A glutamate on a β-strand, followed along that strand by alternating polar and hydrophobic side chains, marks the binding site on adenosylmethionine decarboxylase proenzyme from Magnetococcaceae. The binder is a 64-residue minibinder. All structures and binding outcomes here are computed predictions, not measurements.

Target sequence: MKIQQLIVDAYRCRGPLDDADLLIHSMTQAADLVGAQRVGEAQLRYVPHGVTAVLFLAESHILISTWPEHALAMVDVLLCNPQMNPYQAWQVMAQLLKPQGEVRFHEHIREIGAMPAQEKPFA

Starting binder: SIKRYTLPPVHAPAESLPSLVAAGVAFLRRERARNGPDDEYELDIPALADGRPVEVRIRLYPPQ

The predicted pose of the binder on its target:
Amino acid sequence: MKIQQLIVDAYRCRGPLDDADLLIHSMTQAADLVGAQRVGEAQLRYVPHGVTAVLFLAESHILISTWPEHALAMVDVLLCNPQMNPYQAWQVMAQLLKPQGEVRFHEHIREIGAMPAQEKPFA
Amino acid sequence: SIKRYTLPPVHAPAESLPSLVAAGVAFLRRERARNGPDDEYELDIPALADGRPVEVRIRLYPPQ
């Protein structure tokens, strides 16, 4: 079974990177837009600043880590249904995060199952 | 309704924070099994991760 993961590095964010409740609310809106079922959440609020939050979905997650002192947000959108578009989830969160700099995307298609056939090791 | 729990402060290495979250999720799942599935369950854990304060909060939502 294949799953989609989108990793986003968002620079020069003007949004409220230190507000865990607003961040989770945006993640909730993103999950609802793509039709993912929400199960729960966890948040870590660091002193003096910084948030790591995860929204648990039925078989997946949306995760954010922020560095307000660097205006940086790092987002991980993992969706187990190939009909769900992780870029749409990101676009909802971008409305809150308001990145003014580069937004870097890394896409991964991952397989759930027995170990794949033997491949050459990394160089 | 929301069932809320708060632990006393926890002192732990920073690298154990994911394990603390996992244990908190397991605790709330046991409370849900005992008290019923229709409520939201919340756990607050004030922690010192290598001496630095971090507030951990976990919620399990009721089934839809």

The binder's fourth strand pairs with the target's strand through backbone hydrogen bonds, joining binder Pro53, Glu55, Arg57, Arg59 and Tyr61 to target Val47, Arg45, Gln43, Glu41 and Val39, respectively. Each candidate is made from, and compared with, the best design so far, called the parent. All substitutions are in the binder.

Leucine 17 to tyrosine, when placed in the parent, leaves predicted binding about where it was. This helix leucine only grazes target Leu44 and Tyr46, whereas the tyrosine rests against Leu44. The closer contact brings no evident benefit, and leucine stays.

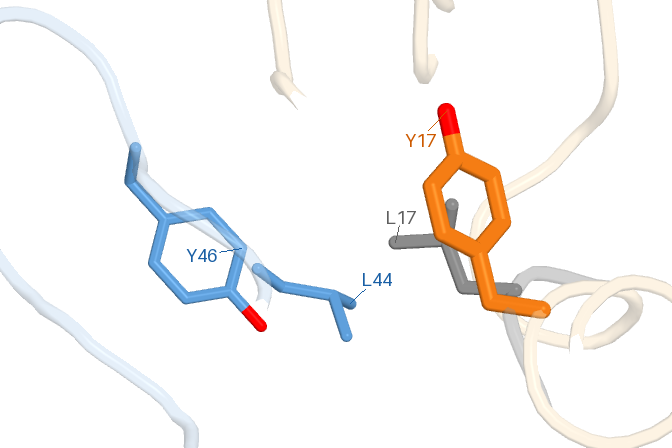
Leucine 17 to tyrosine near target Leu44 and Tyr46, with the old side chain in gray, the new one in orange and target residues in blue. Here and below, any dashes link polar atoms that lie close in one sampled model; only those that persist from model to model count as bonds in the text.

The tyrosine 61 to asparagine change decreases the binder's predicted affinity. In the loop after the pairing strand, the tyrosine lies against target Arg38, Val39, Gly40, Glu41 and Leu55 and hydrogen-bonds to Glu41. Asparagine keeps only the packing and backbone bond with Val39. A new salt bridge between binder Glu55 and target Arg45 apparently cannot compensate, and tyrosine is retained.

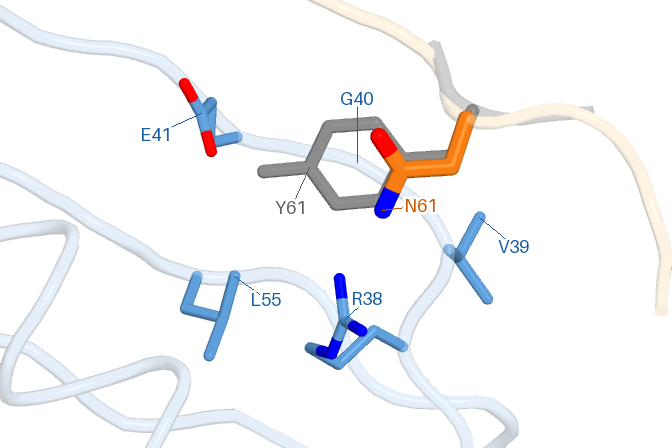
Tyrosine 61 to asparagine, with target Arg38, Val39, Gly40, Glu41 and Leu55.

Alanine 14 to arginine together with arginine 34 to glutamate is predicted to enhance affinity. Both sit in the binder's helix. Arg14 brushes target Tyr46, which alanine did not reach, while position 34 has no lasting target contact before or after. This candidate cannot apportion the gain between them, and both enter the new parent.

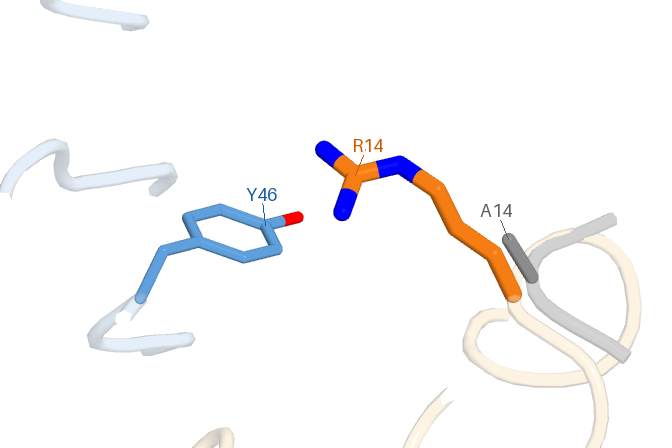
Alanine 14 to arginine, with target Tyr46.

Introducing proline 9 to valine keeps the computed affinity about the same. Neither residue makes steady contact with the target from this loop, and the substitution is not carried forward.

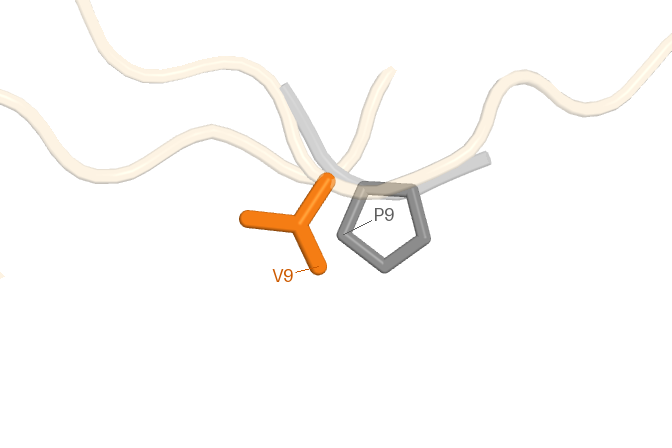
Proline 9 to valine, with no target residue close enough to draw.

The predicted effect of glutamate 55 to methionine on binding is unfavorable. The parent's glutamate, on the pairing strand, lies against target Arg45 and shares a backbone hydrogen bond with it. Methionine preserves only the backbone bond. An acidic side chain probably suits this positively charged neighbor better, so glutamate stays.

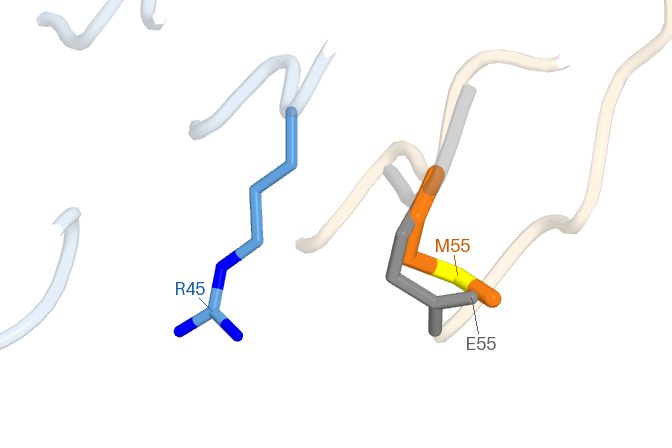
Glutamate 55 to methionine, with target Arg45.

Arginine 59 to tyrosine and glutamine 64 to glutamate, placed together in the parent, shift predicted binding sharply for the worse. On the strand, Tyr59 keeps the packing and backbone bond with target Glu41 but loses the arginine's salt bridge. At the chain's end, Gln64 skims target Gln37 and Arg38, and Glu64 skims only Gln37. Binder Leu17 also settles against target Leu44. The lost salt bridge is a plausible cause, although neither substitution is tested alone, and both are dropped.

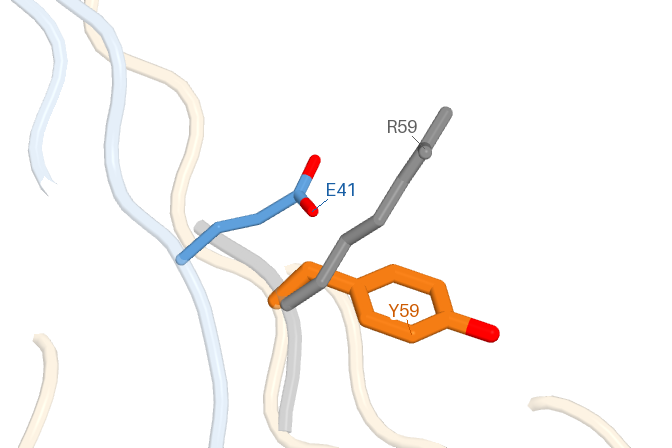
Arginine 59 to tyrosine, with target Glu41.

The tyrosine 61 to valine change greatly decreases modelled affinity. Valine still meets target Arg38 and Val39 and keeps the backbone bond, but it gives up Gly40, Leu55 and Glu41, including the hydrogen bond to the last. Since a small polar residue and a small hydrophobic one both fall short, the position seems to need the tyrosine's reach, perhaps along with its hydroxyl. The parent is unchanged.

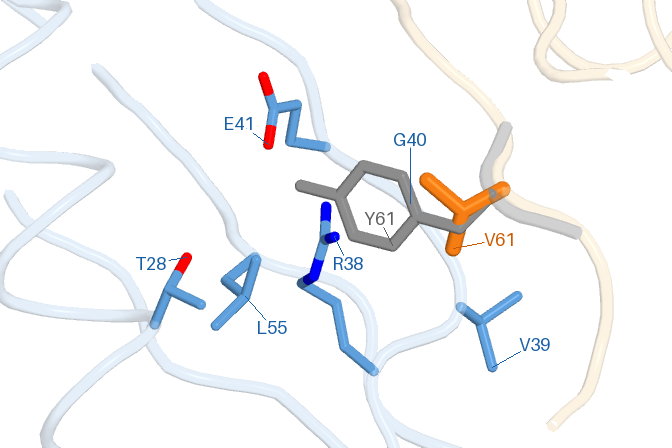
Tyrosine 61 to valine, with target Thr28, Arg38, Val39, Gly40, Glu41 and Leu55.

Arginine 14 to phenylalanine, compared with the parent, is predicted to reduce affinity. The ring sits more fully against target Tyr46 than the arginine does, and binder Arg52 also comes to rest on Tyr46. These added contacts do not explain the decline. Arginine remains.

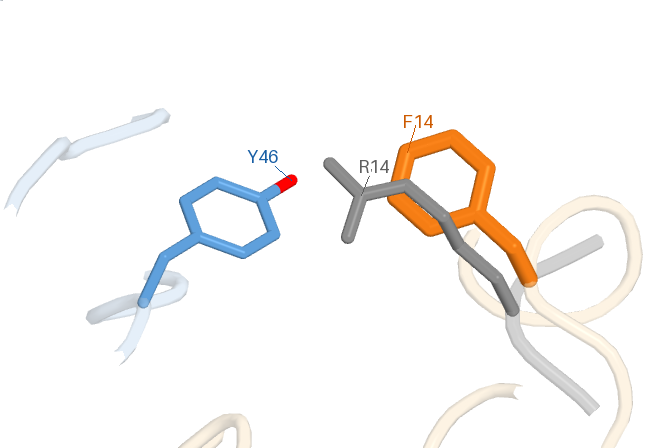
Arginine 14 to phenylalanine, with target Tyr46.

Introducing glutamate 55 to isoleucine lowers predicted affinity substantially. Like methionine, isoleucine holds the backbone bond to target Arg45 but loses the packing against it. Branched residues generally suit strands, so the result suggests that matching the neighboring charge matters more here. Glutamate is kept.

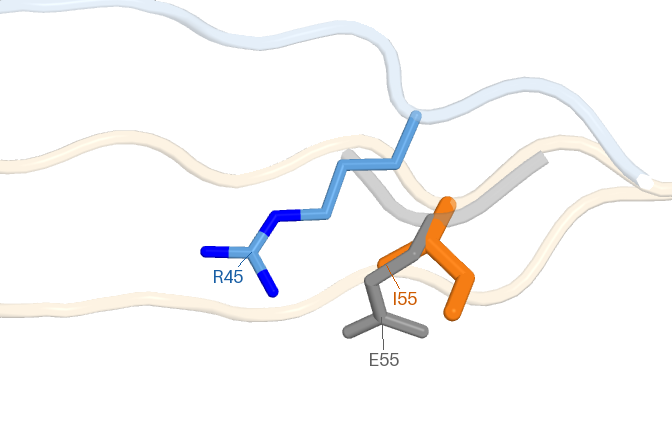
Glutamate 55 to isoleucine, with target Arg45.

For leucine 60 to methionine, the computed effect on binding is unfavorable. Both residues make only glancing contact from the strand with target Val39 and Gly40, so the interface offers no explanation, and leucine stays.

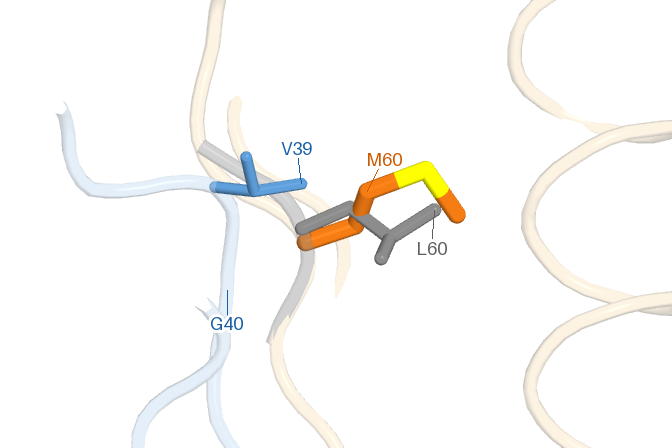
Leucine 60 to methionine, with target Val39 and Gly40.

Valine 56 to alanine, when placed in the parent, leaves modelled binding essentially unchanged. The strand valine presses against target Leu44, while alanine just reaches Gln43 and Leu44. That packing appears dispensable, but removing it gains nothing, and the parent keeps valine.

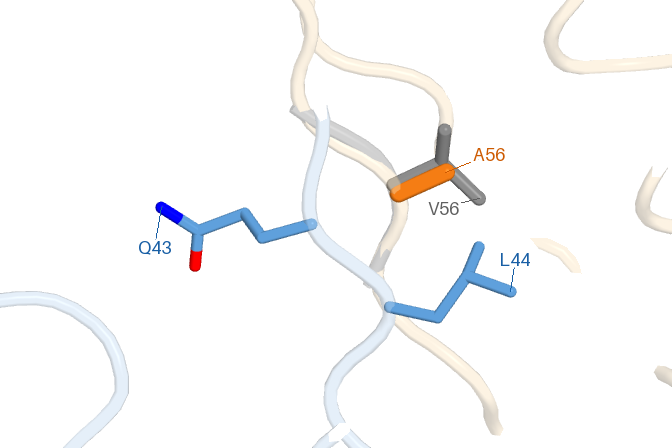
Valine 56 to alanine, with target Gln43 and Leu44.

The arginine 57 to tryptophan change decreases expected affinity. From the strand, the arginine forms a salt bridge with Asp21 on a target helix, despite lying near the like charge of target Arg45. Tryptophan retains the packing and backbone bond with target Gln43 but loses the bridge, and the backbone bond between binder Pro53 and target Val47 also disappears. Either loss may contribute, and the substitution is set aside.

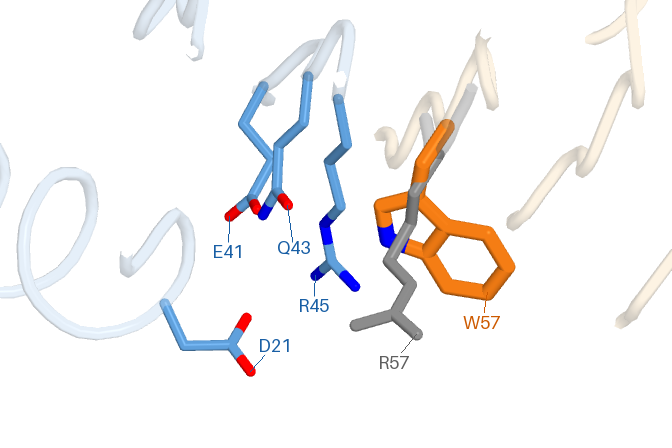
Arginine 57 to tryptophan, with target Asp21, Glu41, Gln43 and Arg45.

Alanine 12 to leucine is predicted to enhance affinity over the parent. Neither residue, on the binder's second strand, has sustained contact with the target. Any effect is presumably indirect, perhaps through the binder's own packing. This candidate becomes the parent.

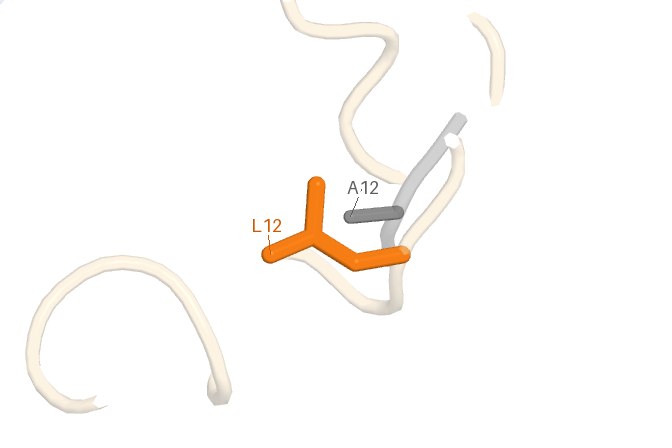
Alanine 12 to leucine, with no target residue close enough to draw.

Introducing arginine 57 to lysine along with arginine 59 to glutamate lowers computed affinity. Both keep their backbone bonds. In this parent Arg57 lies against target Gln43 without the Asp21 bridge, and lysine loses that packing while approaching the positive charge of target Arg45. Glu59 still touches target Glu41 but replaces a salt bridge with a like-charge pairing. Repulsion is a likely reason, though the two effects cannot be separated, and both arginines stay.

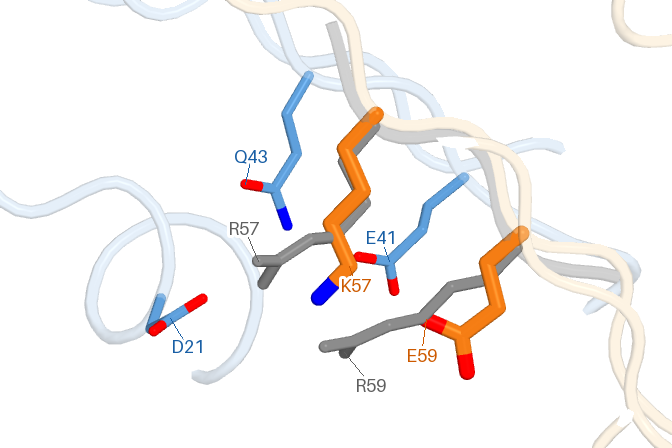
Arginine 57 to lysine and arginine 59 to glutamate, with target Asp21, Glu41 and Gln43.

Returning arginine 14 to alanine has an unfavorable predicted effect on binding. The light contact with target Tyr46 vanishes, and binder Arg52 leans on Tyr46 instead. With Glu34 still present, this candidate shows that Arg14 contributes in its own right, and it is retained. Because phenylalanine also does worse, the arginine's charge or flexibility may matter more than contact alone.

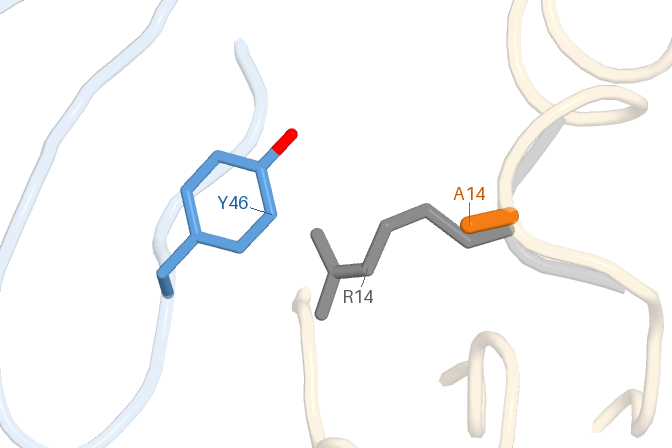
Arginine 14 to alanine, with target Tyr46.

Proline 37 to aspartate, when placed in the parent, shifts predicted binding favorably. This loop position has no persistent target contact with either residue, so the contacts leave the gain unexplained. The substitution is carried forward.

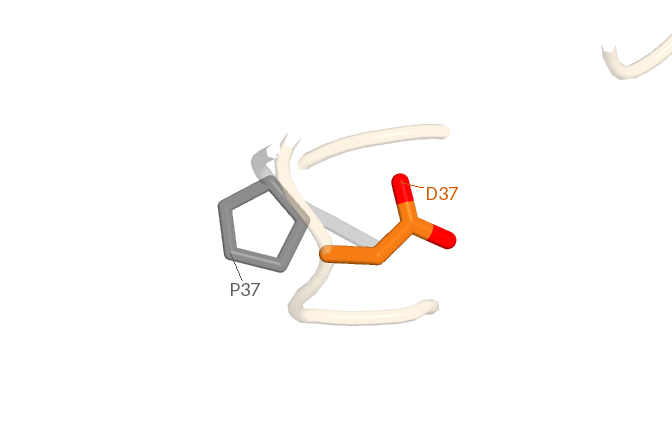
Proline 37 to aspartate, with no target residue close enough to draw.

The best design overall combines alanine 12 to leucine, alanine 14 to arginine, arginine 34 to glutamate and proline 37 to aspartate. It is predicted to bind far better than the starting binder, and its interface is modelled with confidence.

Final binder: SIKRYTLPPVHLPRESLPSLVAAGVAFLRRERAENGDDDEYELDIPALADGRPVEVRIRLYPPQ

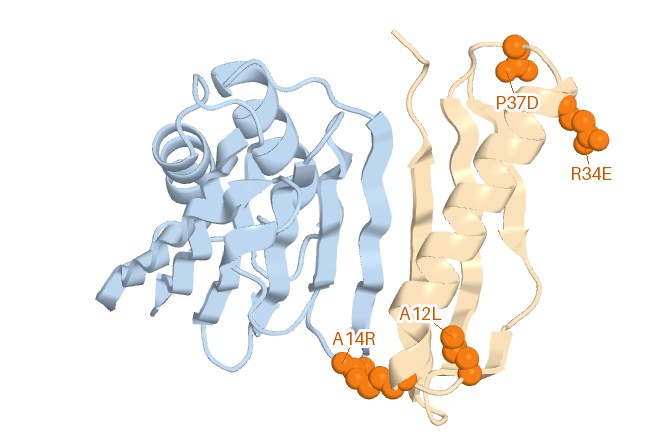
The final complex, with the target in pale blue, the binder in pale orange and side chains that differ from the start as orange spheres.

The predictions favor a binder that pairs its backbone with the target from Val39 to Arg45 and complements the side chains along that strand. Binder Tyr61 supplies a large aromatic group that spans target Arg38 to Glu41 and reaches Leu55. Binder Glu55 places an acid beside target Arg45. Binder Arg57 lies on target Gln43 and can bridge to Asp21, while Arg59 pairs with target Glu41, although the evidence for Arg59 comes only from double substitutions.

Around this core, binder Leu17, Val54 and Val56 cover target Leu44, with some latitude in size at 17 and 56, and binder Val25 meets target Phe56. Arginine is preferred at binder position 14 beside target Tyr46, and leucine at 60. Away from the interface, the predictions favor Leu12 and Asp37. They disfavor shrinking Tyr61, making position 55 hydrophobic, putting tryptophan at 57 and, less certainly, removing or reversing the positive charge opposite target Glu41.